The target was glutamyl-tRNA amidotransferase from Actinomycetes.

Target sequence: MRTKLRRGLTDAIKGKDRVAVSAIRSALAAIDNSEAPSVEHQALPVAGVGSTEIDRLELTDADVQAIVEAEVRQRTEAADEYAQLGRDDQATRLRAEAEVLRRYLPDS

Starting minibinder: MSEEDKKISDILIDLLNVVDAAQTATELAGVASAKSLRKAGSSQEAVRETKKFFFSIYDPLAKILSTLKKMYSAL

Structure prediction before any mutation:
Amino acid sequence: MRTKLRRGLTDAIKGKDRVAVSAIRSALAAIDNSEAPSVEHQALPVAGVGSTEIDRLELTDADVQAIVEAEVRQRTEAADEYAQLGRDDQATRLRAEAEVLRRYLPDS
Amino acid sequence: MSEEDKKISDILIDLLNVVDAAQTATELAGVASAKSLRKAGSSQEAVRETKKFFFSIYDPLAKILSTLKKMYSAL
């Protein structure tokens, strides 16, 4: 899933699809943040293979899918709330972002 | 389109993408903050004031976006 998201980001940038760029970057950032050590104090050379190899390298396809599903859910929930406030342009954009990410989920 | 116009166009597209990301982040943070306040039993007025704060961030971003779109259309 992660490789497909990165390829999709490249395609969205080339096609100047701003909605897709915003959605895919957010999903990749959420995946990256999930791999970061939650208790690690920031040290400059953490980018090596260091003490974090156990959990970062074990992020499953199911873990990535759950992260993307959460990204979809937050956008659809926010869109519903903004539509109730009469902010239809905001709601439409958030729903469009959710639909971009839904393409990467199984059973689409 | 000149080479300079192409460089300006690329910068404007990048700025549009940045403003889009900022608008989405503001929208999601506003909803999450309101939801957290409701769960904590905060008053409806406190929730409304929190939403007003996030609109005070979102609305200038929308003006920036409108300006960037006009500049891009002028190329």

All structures and binding outcomes here were predicted by computer, and none has been measured.

The first candidate made the swap L28P in the binder's first helix, where Leu28 rested against the target's Gln74 and Arg75. Predicted affinity was much lower than for the starting design, which remained the template, meaning the best design so far and the basis for each new swap. The variant could not be placed reliably on the target. Proline lacks the backbone NH that a helix needs for hydrogen bonding, so it probably distorted the helix as well as removing leucine's packing.

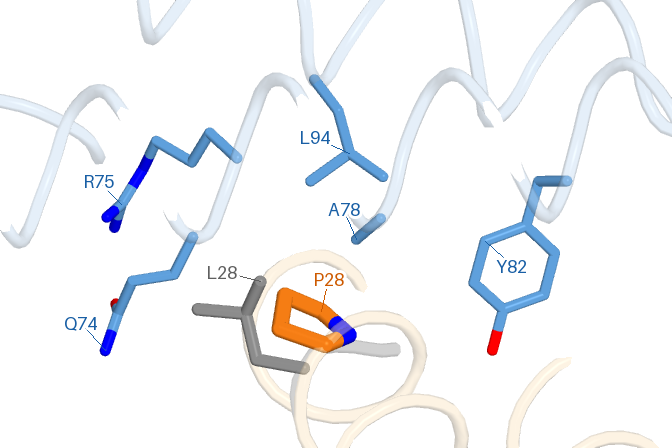
L28P overlaid on the template's pose, with the old side chain in gray, the new one in orange and target residues Gln74, Arg75, Ala78, Tyr82 and Leu94 in blue. These views use one predicted model apiece and draw its polar contacts as dashes; only those that persist from model to model count as bonds in the text.

Earlier in the same helix, L16F replaced a leucine that only grazed the target's Arg18. This candidate was predicted to bind far more weakly, and Leu16 stayed. No dependable binding arrangement emerged, so there were no new contacts to inspect. The rigid ring may have been too bulky for the space the leucine occupied.

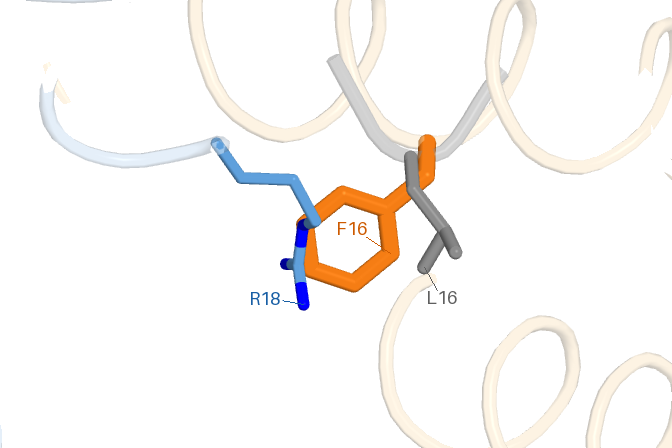
L16F overlaid on the template's pose, beside the target's Arg18.

On the binder's second helix, D59F changed an aspartate that formed a salt bridge with the target's Arg87. Predicted affinity was lower, so the swap was dropped. The variant's position on the target was uncertain, but a plausible cost was the exchange of a complementary charge for a hydrophobic ring that cannot form a salt bridge.

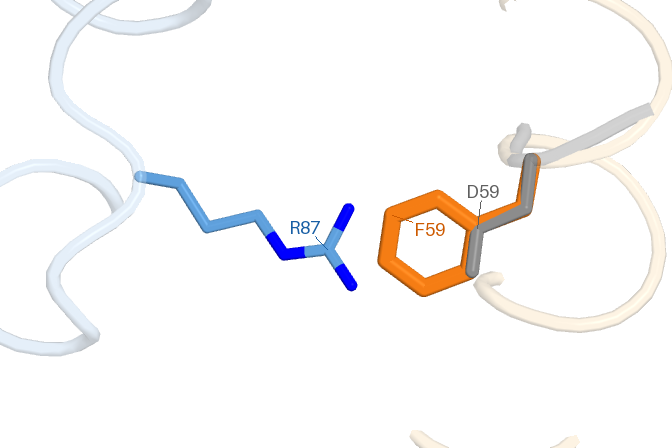
D59F overlaid on the template's pose, beside the target's Arg87.

With I13F, an aromatic ring took the place of the binder's Ile13, which had only brushed the target's Lys16. The candidate was predicted to bind more tightly and became the template. Its Phe13 lay against Lys16, Arg18 and the target's own Ile13. Lysine and arginine carry their charges on long hydrocarbon stems, and together with the isoleucine these likely offered a greasy patch that the larger ring could reach.

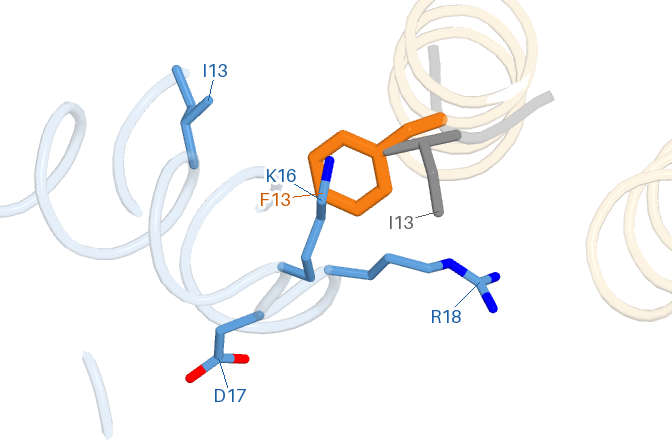
I13F among the target's Ile13, Lys16, Asp17 and Arg18.

Next, L28Y put tyrosine in place of the binder leucine that contacted the target's Gln74 and Arg75. Predicted affinity came out far lower, and the template kept Leu28. The modelling found no convincing placement for this variant. Tyrosine is much easier for a helix to accommodate than proline, so the two results together suggested a site suited to leucine's size and shape, with little room for a long aromatic side chain.

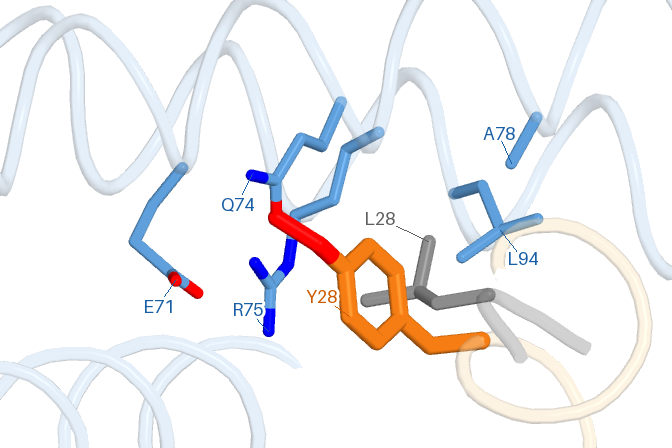
L28Y with the target's Glu71, Gln74, Arg75, Ala78 and Leu94.

The swap R38Q removed the charge from the binder's Arg38, a salt-bridge partner of the target's Glu81. Predicted affinity was essentially unchanged, and the arginine stayed. Gln38 made no lasting contact with the target, which suggested that the bridge contributed little. Charge pairs exposed to water often do, since water is already a good partner for each side.

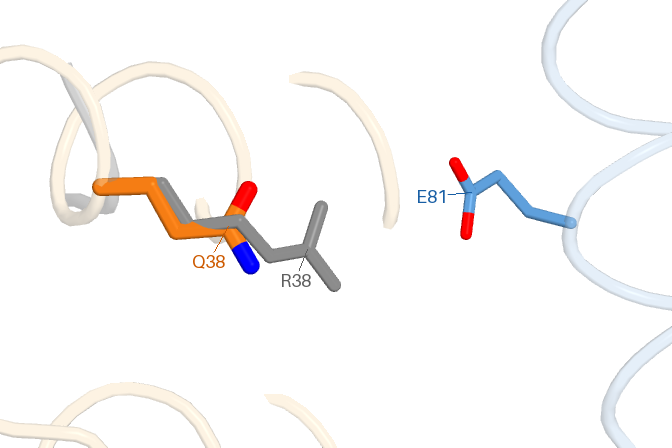
R38Q beside the target's Glu81.

In Q23Y, tyrosine replaced a first-helix glutamine that just reached the target's Arg93. The candidate was predicted to bind more weakly and was set aside. Tyr23 leaned on the target's Gln90 and hydrogen-bonded to it, while the binder's Tyr58 gained a hydrogen bond to the target's Arg87. However, the binder's Glu27 lost its packing against Gln90 and its backbone hydrogen bond with the target's Tyr82. The ring may have competed with its neighbor for Gln90, displacing better contacts than it added.

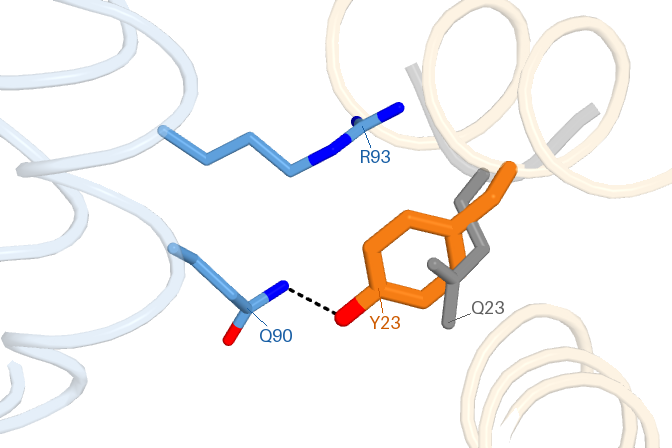
Q23Y near the target's Gln90 and Arg93.

One helical turn along, E27S shortened Glu27 itself. This binder residue touched the target's Tyr82, Gln90 and Leu94, with a backbone hydrogen bond to Tyr82, a hydrogen bond to Gln90 and a salt bridge to the target's Arg93. Predicted affinity was much higher, and Ser27 joined Phe13 in the template.

Serine preserved those hydrogen bonds and still sat against Tyr82 and Leu94. Arg93 now formed a salt bridge and packed with the binder's Asp20, while the binder's Thr24 gave up its hydrogen bond to Arg93 and settled against the target's Glu97. Glutamate had probably been too large, and too costly to strip of water, for this partly hydrophobic spot. A small hydroxyl side chain could keep the polar contacts with less of that burden.

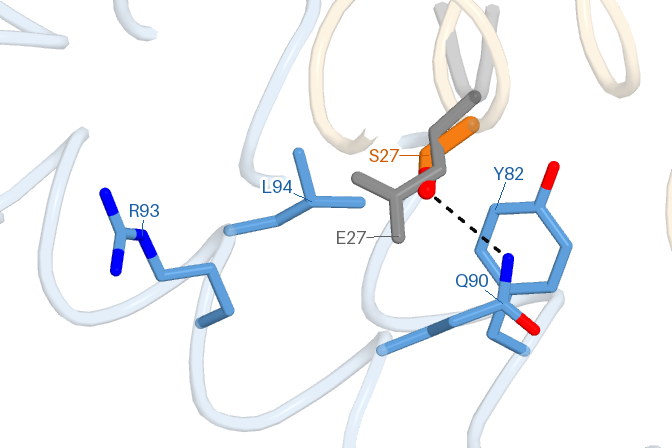
E27S among the target's Tyr82, Gln90, Arg93 and Leu94.

The following candidate, D20P, replaced the binder aspartate that now lay against the target's Arg18 and Arg93 and formed salt bridges with them. It was predicted to bind much more weakly, so Asp20 was retained. Pro20 only skimmed the target's Ser22 and Arg93. The binder's Gln23 picked up contact with Arg93, but its Phe13 came away from Arg18. Losing the negative charge between the arginines likely hurt, as did placing proline within a helix, though this swap could not separate the two effects.

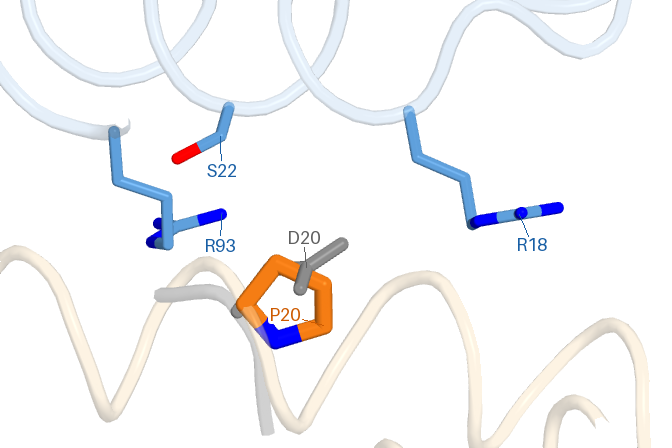
D20P with the target's Arg18, Ser22 and Arg93.

Back on the second helix, F55D put an acid where the binder's Phe55 pressed against the target's Tyr82 and Arg87. Predicted affinity held about level, and the template was left alone. Asp55 formed a salt bridge with Arg87 and a hydrogen bond with the target's Gln90. Around the target's Arg93, the binder's Gln23 gained packing and a hydrogen bond, and its Asp20 traded packing for a backbone hydrogen bond. The new polar interactions seem to have roughly repaid the loss of the ring.

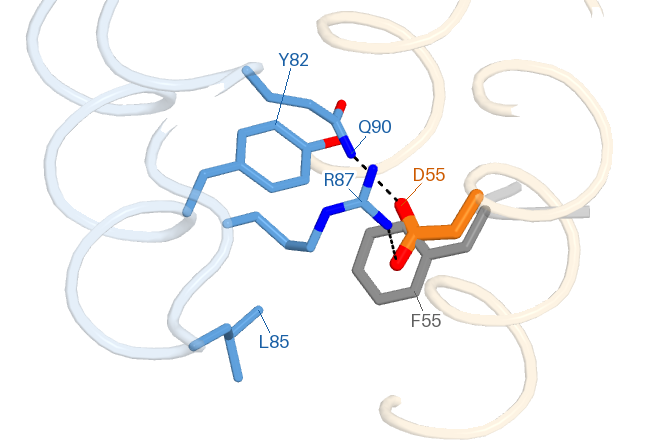
F55D with the target's Tyr82, Leu85, Arg87 and Gln90.

F13P exchanged the binder ring that covered the target's Ile13, Lys16 and Arg18 for proline. The result was a far lower predicted affinity, and Phe13 stayed. Pro13 had no stable contact with the target. The binder's Asp20 also lost its salt bridge to Arg18 and its packing on the target's Arg93, and its Thr24 no longer packed on the target's Glu97. A new hydrogen bond from binder Asn17 to Arg18 and a salt bridge from binder Lys51 to target Glu81 did not compensate. Proline probably both vacated the hydrophobic patch and unsettled the helix beyond it.

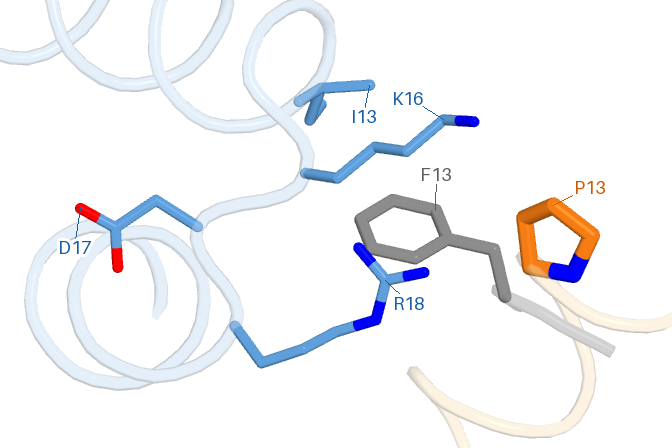
F13P among the target's Ile13, Lys16, Asp17 and Arg18.

Near the binder's C-terminus, Y72W enlarged a tyrosine that made only glancing contact with the target's Lys16. This candidate was predicted to bind about as tightly as the template and was not carried forward. Trp72 did rest on Lys16, but extra contact with a flexible loop lysine was apparently worth little.

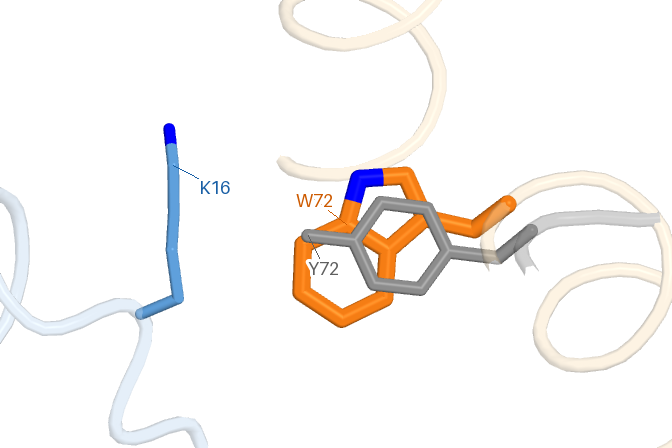
Y72W beside the target's Lys16.

The swap K35Y changed a binder lysine that had formed a salt bridge with the target's Glu77 in the starting design but by now scarcely reached it. Predicted affinity hardly moved, and Lys35 remained. Tyr35 found no consistent partner on the target, so there seems to have been little to lose or gain.

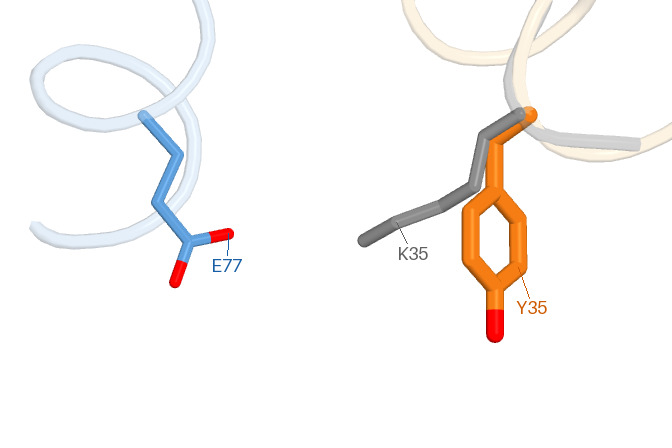
K35Y beside the target's Glu77.

In L65I, a second-helix leucine lightly touching the target's Arg18 became its isomer, isoleucine. The candidate was predicted to bind far more weakly and was discarded. Ile65 touched Arg18 just as lightly, and the binder's Lys51 gained a salt bridge to the target's Glu81, so the contacts did not explain the drop. Isoleucine branches closer to the backbone and favors helices less than leucine does, which might have disturbed the binder's own packing.

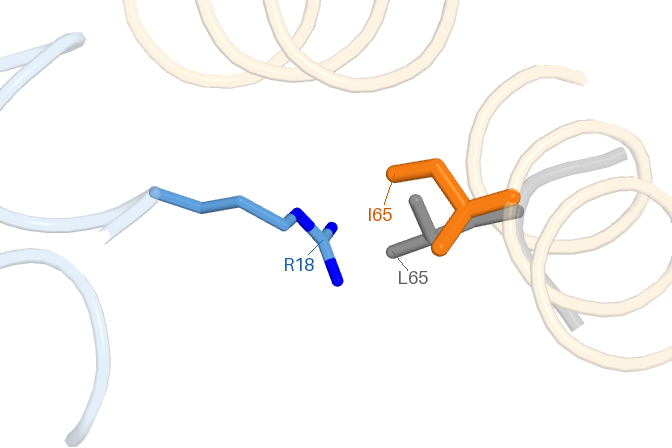
L65I beside the target's Arg18.

Q23M placed methionine at the binder's Gln23, which had no persistent target contact in the current template. Predicted affinity was higher, and Met23 entered the template alongside Phe13 and Ser27. The methionine lay against the target's Arg93, and the binder's Tyr58 gained a hydrogen bond to the target's Asp89. The binder's Asp20 lost its packing on the target's Arg18 and Arg93 but kept the salt bridges. A flexible, nonpolar chain may have followed the arginine's stem without intruding on Gln90 as tyrosine had, although tyrosine was tried only while Glu27 was still present.

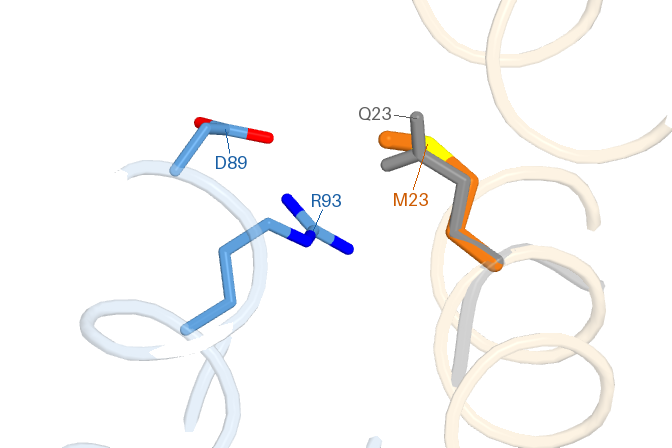
Q23M near the target's Asp89 and Arg93.

With K51Y, tyrosine replaced a second-helix lysine that leaned on the target's Leu85. There was no appreciable change in predicted affinity, and the template kept Lys51. Tyr51 contacted the target's Glu81, Tyr82 and Leu85 and hydrogen-bonded to Glu81, while the binder's Tyr58 lost its hydrogen bond to the target's Asp89. The gains and the loss may have cancelled.

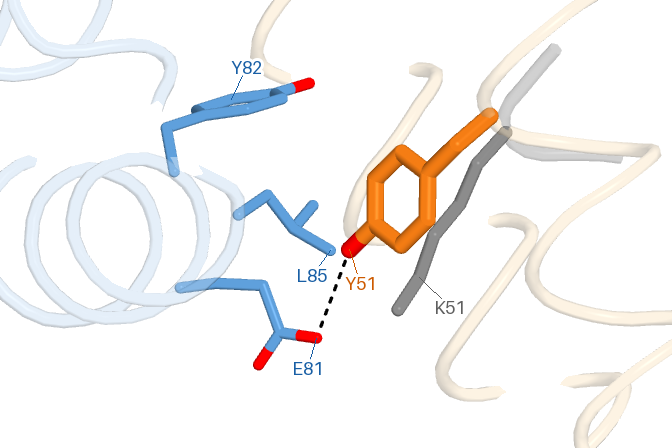
K51Y with the target's Glu81, Tyr82 and Leu85.

The best design of the series carried I13F, Q23M and E27S, and it was predicted to bind much more tightly than the starting minibinder, with a confidently modelled interface.

Final sequence: MSEEDKKISDILFDLLNVVDAAMTATSLAGVASAKSLRKAGSSQEAVRETKKFFFSIYDPLAKILSTLKKMYSAL

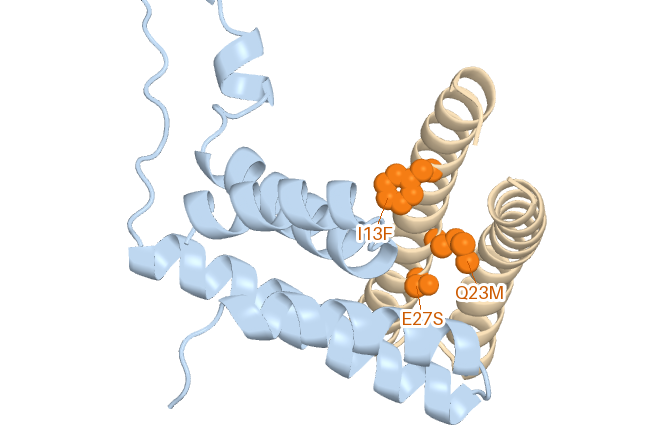
The whole final complex, with the target in pale blue, the binder in pale orange and the side chains changed by I13F, Q23M and E27S as orange spheres.

For this target, the predictions favored an interface carried mainly by the binder's first helix. They preferred phenylalanine at position 13 for the target's Ile13, Lys16 and Arg18, aspartate at 20 between the target's Arg18 and Arg93, and a flexible, nonpolar methionine at 23 against Arg93. Position 27 did best with a small, polar serine beside the target's Tyr82, Gln90 and Leu94, and position 28 with leucine against the target's Gln74, Arg75 and Leu94. The binder's Asn17, Thr24, Val31 and Tyr58 also lined the interface but were never varied. On the second helix, aspartate at 59 suited the target's Arg87, while position 55 accepted either phenylalanine or aspartate.

The swaps tried at binder positions 35, 38, 51 and 72 made little predicted difference, even when they added contacts. What the predictions disfavored was proline in the first helix, aromatic rings at 16, 23, 28 and 59, glutamate at 27 and isoleucine at 65. The binder's Leu16 and Leu65 were both worth keeping, however slight their contact with the target looked when they were swapped.